The target is a cytochrome c from a Chitinophagaceae bacterium, a member of a family of heme proteins known for carrying electrons. The site combines parts of several helices with loops, offering methionine, proline and other nonpolar side chains among polar groups.

Target sequence: MRFFYSIAISVVMISCNNSSGKQAGNKINPNIDAAGLYSMHCASCHKCDIDFTGPSLKGAADRWKDPELMYEFIRNPISVIQKDSYAAELQKKYKTVMIPSMLSREEIDAVLDYCNNQ

The starting binder, a 70-residue miniprotein: NEEKEELKRFFQETLEGMQNFYIEVQRAFREAFKENPGNSGEFKKAFREFQRGVQELLKELMELEEELLQ

This is the structural model for those sequences.
């Protein structure tokens, strides 16, 4: 009596070496009023080109090792201070807690681009 | 010690509560801007003054926590 089937296993080695995991700045949406968002959400504590109540916003994205933490910090600063040493250093240096801003990633990118060009 | 841990928790919860309250006010303010864009200048000024007030309050809470936990 013969039983069914030898299982032939073709092992497909999938080398997923695409480098699409790089953090990339999104293109700036020209329909976003970046100057208005900066004025409404940021200008009370930040200047674009010099330190003020908080650090200057020009070059800010480059100071974060993990850009995802920057976006999270802007939306939930108290949580990020508890888990990230750079955020904790900012709070100690400026002796305050950043106020959260409910901005989308696109809106944050637009504001930081605006400040980079001031 | 246990008293310091309770105090740390109290400040953490207070700061998070204030952050959450500010987020709700910010959301309401953005909705009001969408409905009344013609008067946005005075609304923006009032909101920025509110932001500064909240930031100063958070700063004062952090300074008090530092003093009490030294």
């Amino acid at each position: 009596m013969r039983f069914f089937y030898s299982i032939a296993i073709s092992v497909v080695m999938i080398s997923c070496n695409n480098s699409s995991g790089k953090q990339a700045g999104n293109k700036i949406n020209p329909n976003i009023d970046a100057a208005g968002l900066y004025s409404m959400h940021c200008a009370s504590c930040h200047k674009c080109d010099i330190d003020f109540t908080g650090p200057s916003l020009k070059g800010a994205a480059d100071r974060w090792k993990d850009p995802e933490l920057m976006y999270e910090f802007i939306r939930n600063p108290i949580s990020v201070i508890q888990k990230d040493s750079y955020a904790a250093e900012l709070q100690k240096k400026y002796k305050t807690v950043m106020i959260p801003s409910m901005l989308s990633r696109e809106e944050i990118d637009a504001v930081l681009d605006y400040c980079n060009n001031q | 010690n246990e008293e310091k841990e309770e105090l740390k928790r109290f400040f953490q919860e207070t700061l998070e509560g204030m952050q959450n309250f500010y987020i709700e006010v910010q959301r309401a303010f953005r909705e009001a801007f969408k409905e009344n864009p013609g008067n946005s200048g005075e609304f923006k000024k009032a909101f920025r003054e509110f932001q500064r007030g909240v930031q100063e309050l958070l700063k004062e809470l952090m300074e008090l926590e530092e003093e009490l936990l030294q």

The binder's first helix lies along the target's Ile78 and Ile99 to Met102, while its second runs from the target's Met40 and Ser44 toward Thr96. Each step makes substitutions in the current lead, the best binder so far, and is compared with it. All structures and binding effects here are computed rather than measured, so they may be mistaken.

## Step 1: Four positions in helix 1

Q12L/Y22W/I23E/F29R alters Gln12, which hydrogen-bonds to the target's Gln82, and Tyr22 and Ile23, which flank its Pro100. Binder Phe29 only grazes the target's Met40. Computed binding goes down sharply, and the binder cannot be placed reliably. Putting a charge against a nonpolar patch may contribute, but the four effects cannot be separated.

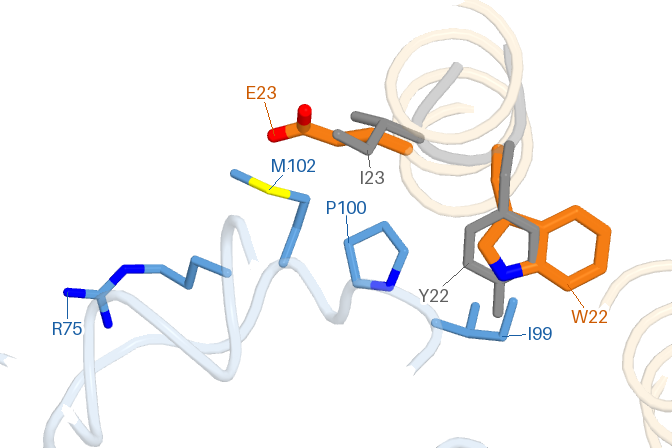
Y22W/I23E overlaid on the earlier pose near target Ile99, Pro100 and Met102, with old side chains gray, new ones orange and target residues blue. Dashes in these pictures mark polar contacts in a single prediction; a bond that most other predictions lack is treated as absent in the text.

## Step 2: One position on each helix

In Q26E/F47I, the outgoing Gln26 hydrogen-bonds to the target backbone at Pro100 and Met102, and Phe47 rests on the target's Met40. The modelled interface deteriorates, leaving no dependable pose. Isoleucine may cover the methionine less well than a ring does, though neither substitution is tested alone.

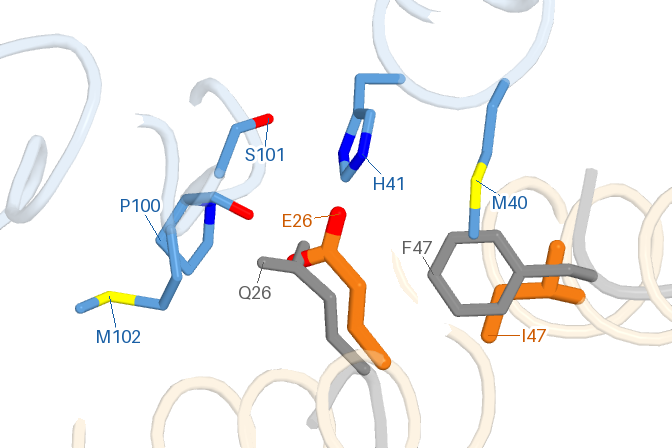
Q26E/F47I overlaid on the earlier pose, with target Met40, His41 and Pro100 to Met102.

## Step 3: A hydroxyl and a salt bridge

Y22F/R30M removes the hydroxyl from a ring lying on the target's Ile99 and Pro100, and replaces an arginine paired with its Glu107. The combination is predicted to be harmless, with no real gain. Phe22 keeps the ring contacts, and Met30 settles against the target's Met40, perhaps offsetting the lost salt bridge. The starting binder remains the current lead.

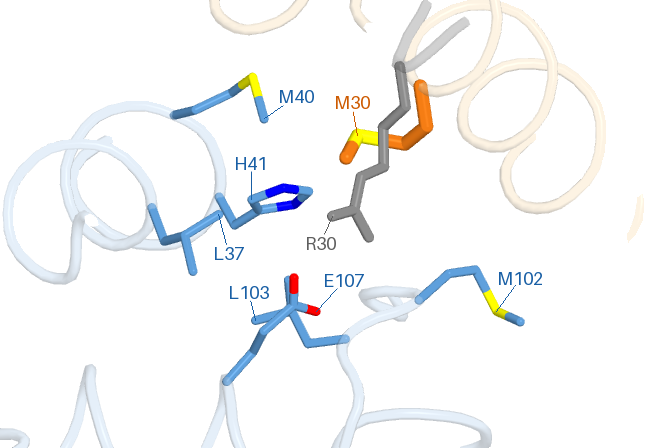
R30M with target Met40, His41, Met102 and Glu107.

## Step 4: Both ends of helix 2

R48I/M62Y replaces Arg48, a hydrogen-bond partner of the target's Ser39, and Met62, which touches its Gln91, Thr96 and Val97. Computed binding goes up, making this the current lead.

Ile48 only brushes the target, whereas Tyr62 lies against the target's Gln91, Lys95 and Thr96. A broad ring suits the long carbon stems of glutamine and lysine, which is a plausible explanation, although the gain belongs to the pair.

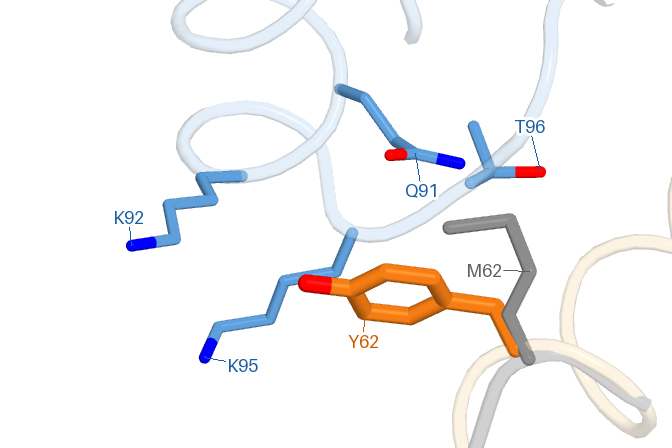
M62Y with the old binder overlaid on the new pose, beside target Gln91, Lys95 and Thr96.

## Step 5: Leu57 and Glu60

L57M/E60K changes two helix 2 residues that have no steady contact with the target. Computed binding stays about level. The replacements make no lasting contact either, which probably explains why even a charge reversal matters little. Neither is kept.

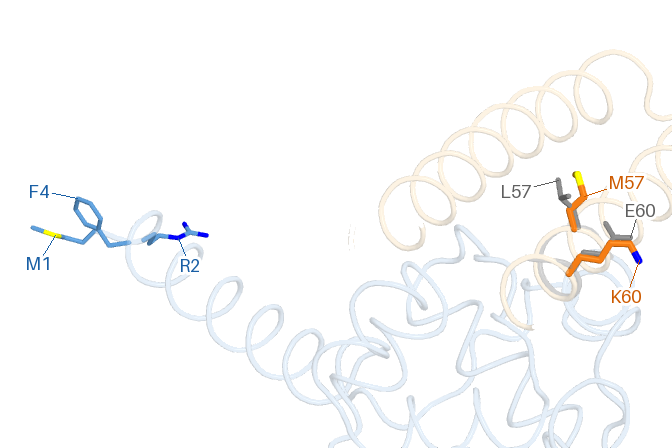
L57M/E60K with target Met1, Arg2 and Phe4.

## Step 6: Around the middle of helix 2

Of the residues replaced in F29M/Q51F/R52P/L57R, Gln51 is the most engaged, hydrogen-bonding to the target's Ser44 and Met40 backbone. Arg52 skims that serine, and the other two make no steady contact. The set is predicted to be very harmful, and no reliable pose emerges. Phenylalanine cannot make glutamine's hydrogen bonds, and proline tends to break helices, so either could be responsible.

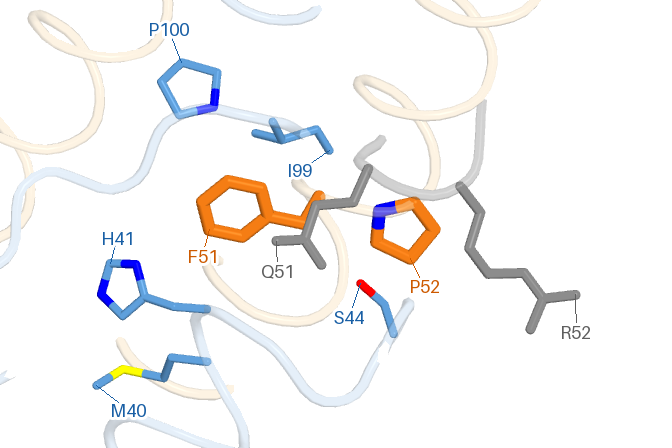
Q51F/R52P near target Met40, His41 and Ser44.

## Step 7: Two glutamines and a glutamate

Q12N/E31T/Q51F shortens the binder's link to the target's Gln82, changes the noncontacting Glu31, and again replaces the glutamine bonded to the target's Met40 and Ser44. The modelled interface deteriorates severely, with no trustworthy placement. This happens without a new proline, so suspicion falls on the shared Q51F, though the companions may contribute.

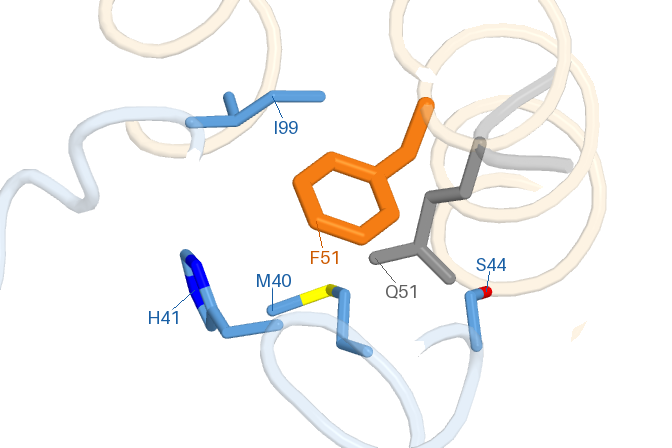
Q51F beside target Met40, His41, Ser44 and Ile99.

## Step 8: Positions 31, 33, 52 and 55

E31S/F33G/R52Q/Q55E involves two substantial contacts: Phe33 on the target's Met40, and Gln55 against its Cys45 and Thr96. Glu31 and Arg52 contribute little or none. Computed binding goes down steeply, and the pose becomes uncertain. Glycine removes a packing surface and loosens helices, while Glu55 adds a charge at the interface. Both are possible causes.

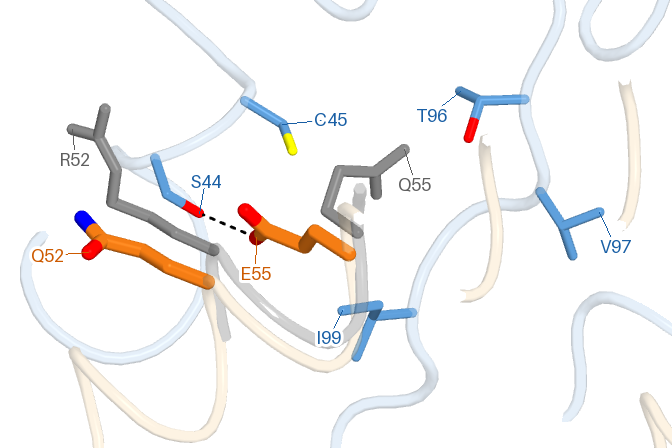
R52Q/Q55E with target Ser44, Cys45 and Thr96.

## Step 9: Gln26 and Gln51

Q26V/Q51H replaces two glutamines that hydrogen-bond to the target backbone, the first at Pro100 and Met102, the second at Met40. This pair is predicted to be strongly harmful, and the binder finds no convincing position. Valine's side chain cannot hydrogen-bond and histidine presents its polar atoms differently, so two anchors may be lost together.

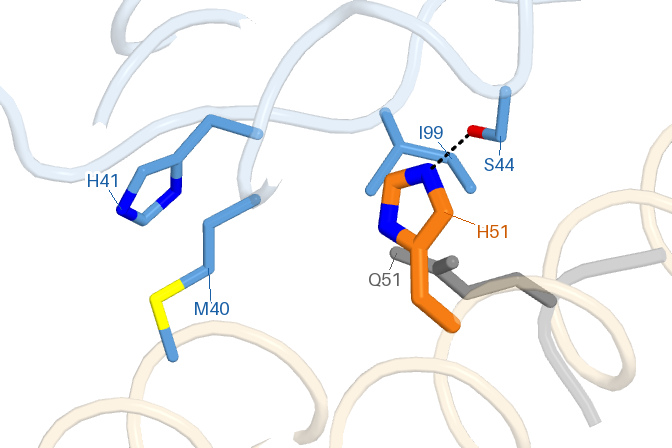
Q51H near target Met40, His41 and Ser44.

## Step 10: Leu15 and Phe43

L15I/F43D changes a leucine resting on the target's Ile78 and Val97, plus a phenylalanine with no steady target contact. The modelled interface holds about even. Ile15 touches the same two residues and Asp43 stays out of contact, so the swap seems to preserve the nonpolar fit. The current lead is unchanged.

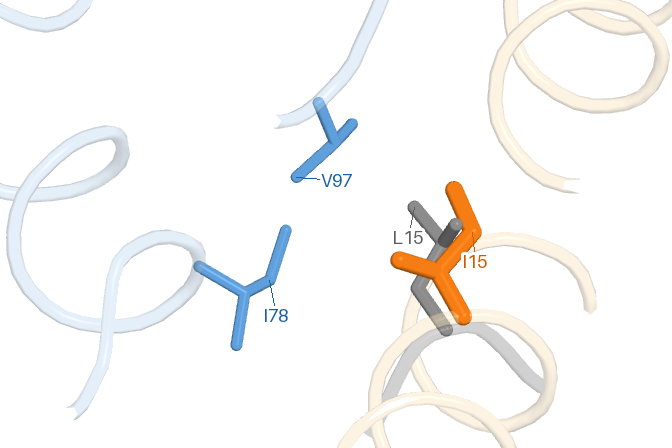
L15I with the old binder overlaid on the new pose, beside target Ile78 and Val97.

## Step 11: A shorter amide

Q51N/E60L trims one carbon from the glutamine that bridges the target's Met40 backbone and Ser44, and replaces the noncontacting Glu60. Computed binding goes down. Asn51 keeps the backbone bond but loses the serine, while Leu60 makes no steady contact. This suggests that reach matters at position 51, as well as polarity.

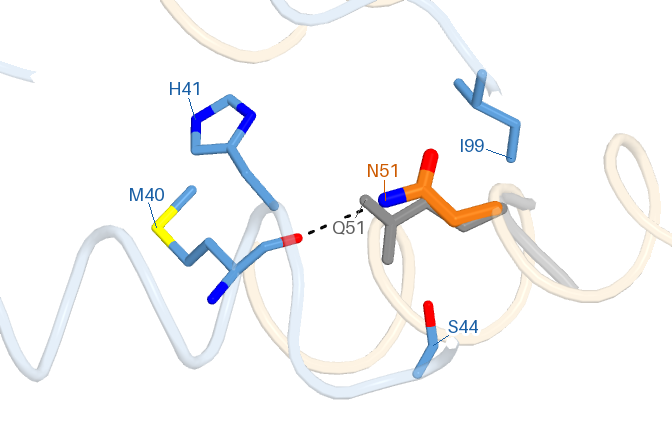
Q51N with target Met40, His41 and Ser44.

## Step 12: Substitutions across both helices

In Q19M/F29V/K59L/Y62L, the main contacts at stake are Gln19's hydrogen bond to the target's Asn76 and Tyr62's packing on its Gln91, Lys95 and Thr96. Phe29 and Lys59 are peripheral. The modelled interface deteriorates markedly.

The binder shifts, Met19 packs around the target's Pro77 without the hydrogen bond, and Leu62 reaches only its Val97. Leu59 gains the target's Thr96, but added nonpolar contact apparently cannot make up for the losses.

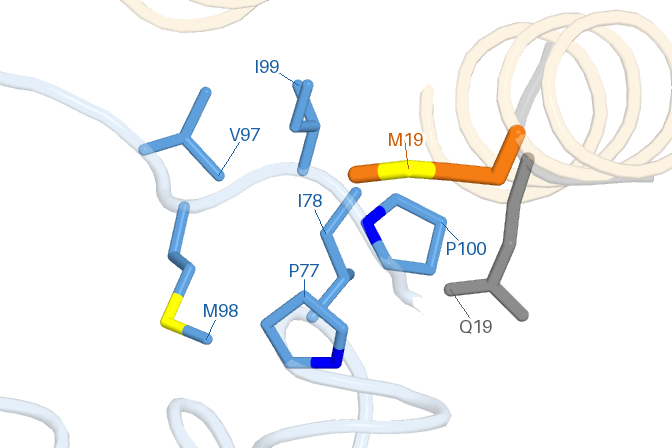
Q19M with the old binder overlaid on the new pose, near target Pro77, Ile78 and Pro100.

## Step 13: Moving a tyrosine

Q19Y/Y62G puts a ring in place of the glutamine bonded to the target's Asn76, and removes the ring beside its Lys95. The predicted effect is very harmful. Tyr19 makes broad contact and bonds to the target's Met98 backbone, but the Asn76 bond is gone, as is binder Gln12's bond to Gln82. Gly62 has no steady partner. As in step 12, positions 19 and 62 change together, so the cost could lie with either.

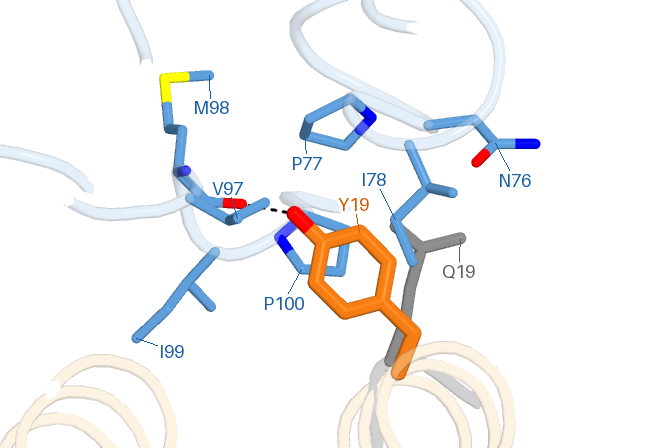
Q19Y among target Asn76, Pro77, Ile78, Met98 and Pro100.

## Step 14: Along the face of helix 1

L15Y/Y22F/I23L/Q26E reworks a stripe of contacts. Leu15 touches the target's Ile78 and Val97, Tyr22 and Ile23 flank its Pro100, and Gln26 bonds to the nearby target backbone. Computed binding goes up substantially, and all four enter the current lead.

Tyr15 and Phe22 retain their partners, and Leu23 adds the target's Ser101. Glu26 gives up the Pro100 backbone bond, keeps the one to Met102, and gains hydrogen bonds to the target's His41 and Ser101, both natural donors for a carboxylate. That network may help, but Q26E was also part of the setback in step 2, so its company appears to matter.

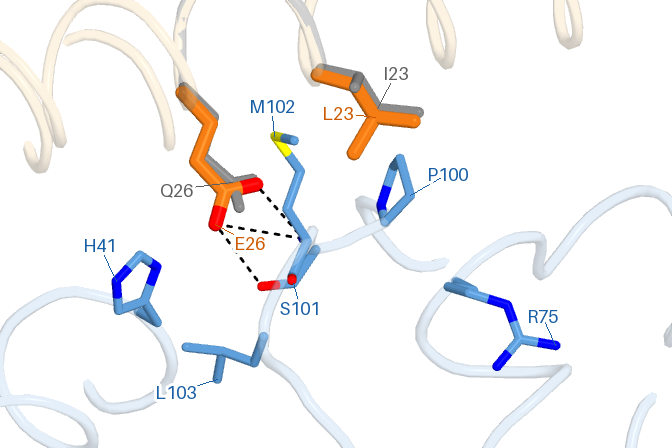
I23L/Q26E with target His41, Pro100, Ser101 and Met102.

## Step 15: Three aromatic residues

Y15L/F22L/Y62F replaces the rings lying on the target's Ile78 and Val97, its Ile99 and Pro100, and its Gln91, Lys95 and Thr96, respectively. The modelled interface deteriorates. Leu15 loses Val97, Leu22 loses Ile99, and binder Glu26 lets go of its hydrogen bond to His41. Since Phe62 keeps its partners, the smaller side chains on helix 1 are the likelier cause.

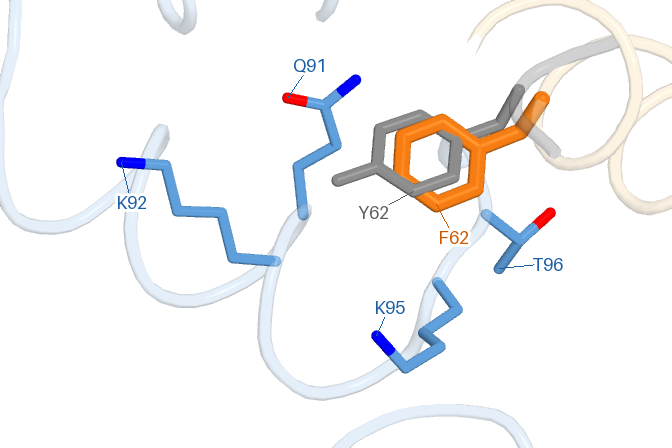
Y62F beside target Gln91, Lys95 and Thr96.

## Step 16: Lys34 and Gly41

K34R/G41Q alters one residue on each binder helix, neither in steady contact with the target. The pair is predicted to be harmless but brings no benefit. Both replacements also stay clear of the target, which fits the flat result, and they are not carried forward.

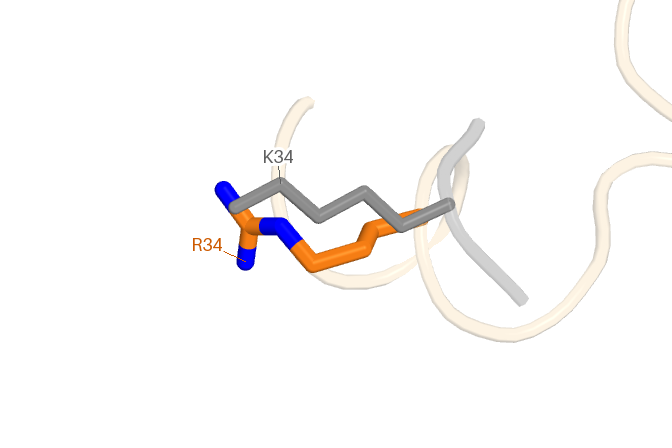
K34R, with no target residue close enough to be drawn.

## Step 17: Two isoleucines and an aspartate

T14I/F33I/E49D changes just one contacting residue, Phe33, which rests on the target's Met40. The set is predicted to be helpful and becomes the current lead. Ile33 still touches that methionine, while Ile14 and Asp49 make no steady contact. Elsewhere, binder Lys59 gains the target's Thr96, but hydrogen bonds to its Ser39 and Thr96 disappear. These contacts do not clearly explain the gain.

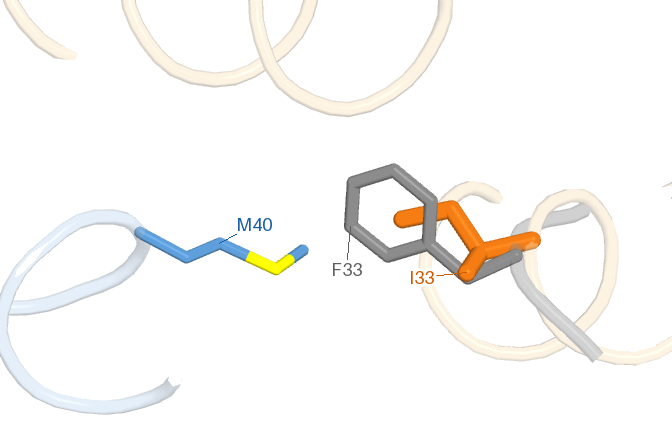
F33I against target Met40.

## Step 18: Glu6, Asn39 and Leu64

E6A/N39R/L64A changes a residue in each binder helix and one in the connecting loop, none with a steady target partner. Computed binding is essentially unchanged. The replacements likewise make no contact, probably the reason they matter so little, and the current lead stands.

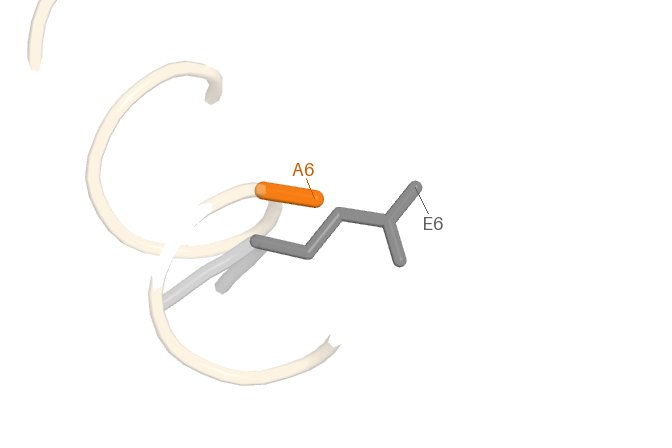
E6A, with no target residue near enough to show.

## What the predictions favor

The best design overall comes from step 17 and combines R48I/M62Y, L15Y/Y22F/I23L/Q26E and T14I/F33I/E49D. Its computed binding is far above the starting binder's, and its interface is modelled with confidence.

Final sequence: NEEKEELKRFFQEIYEGMQNFFLEVERAFREAIKENPGNSGEFKKAFIDFQRGVQELLKELYELEEELLQ

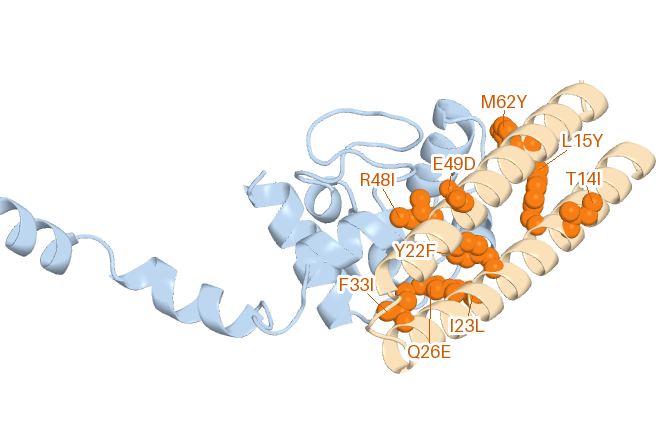
The final complex, with the target pale blue, the binder pale orange and side chains that differ from the start as orange spheres.

The predictions favor broad packing surfaces interspersed with well-placed polar groups. On helix 1, that means aromatic rings at 15 and 22 over the target's Ile78, Val97, Ile99 and Pro100, with leucine at 23 against its Met102. Nonpolar binder residues at 33, 47 and 48 gather around the target's Met40, and a ring at 62 covers its Gln91, Lys95 and Thr96.

Among polar contacts, the models favor binder Gln19 by the target's Asn76, Glu26 between its His41 and Ser101, and Gln51 reaching its Ser44 and nearby backbone. Every variant that replaces Gln19 or Gln51 fares worse, while the salt bridge from binder Arg30 looks more negotiable.

The predictions argue against shortening Gln51 or giving it a ring, shrinking the aromatic contacts at 15, 22 and 62, and introducing proline or glycine into the contacting helices. Because every step combines substitutions, these preferences are inferences, best supported where several steps agree.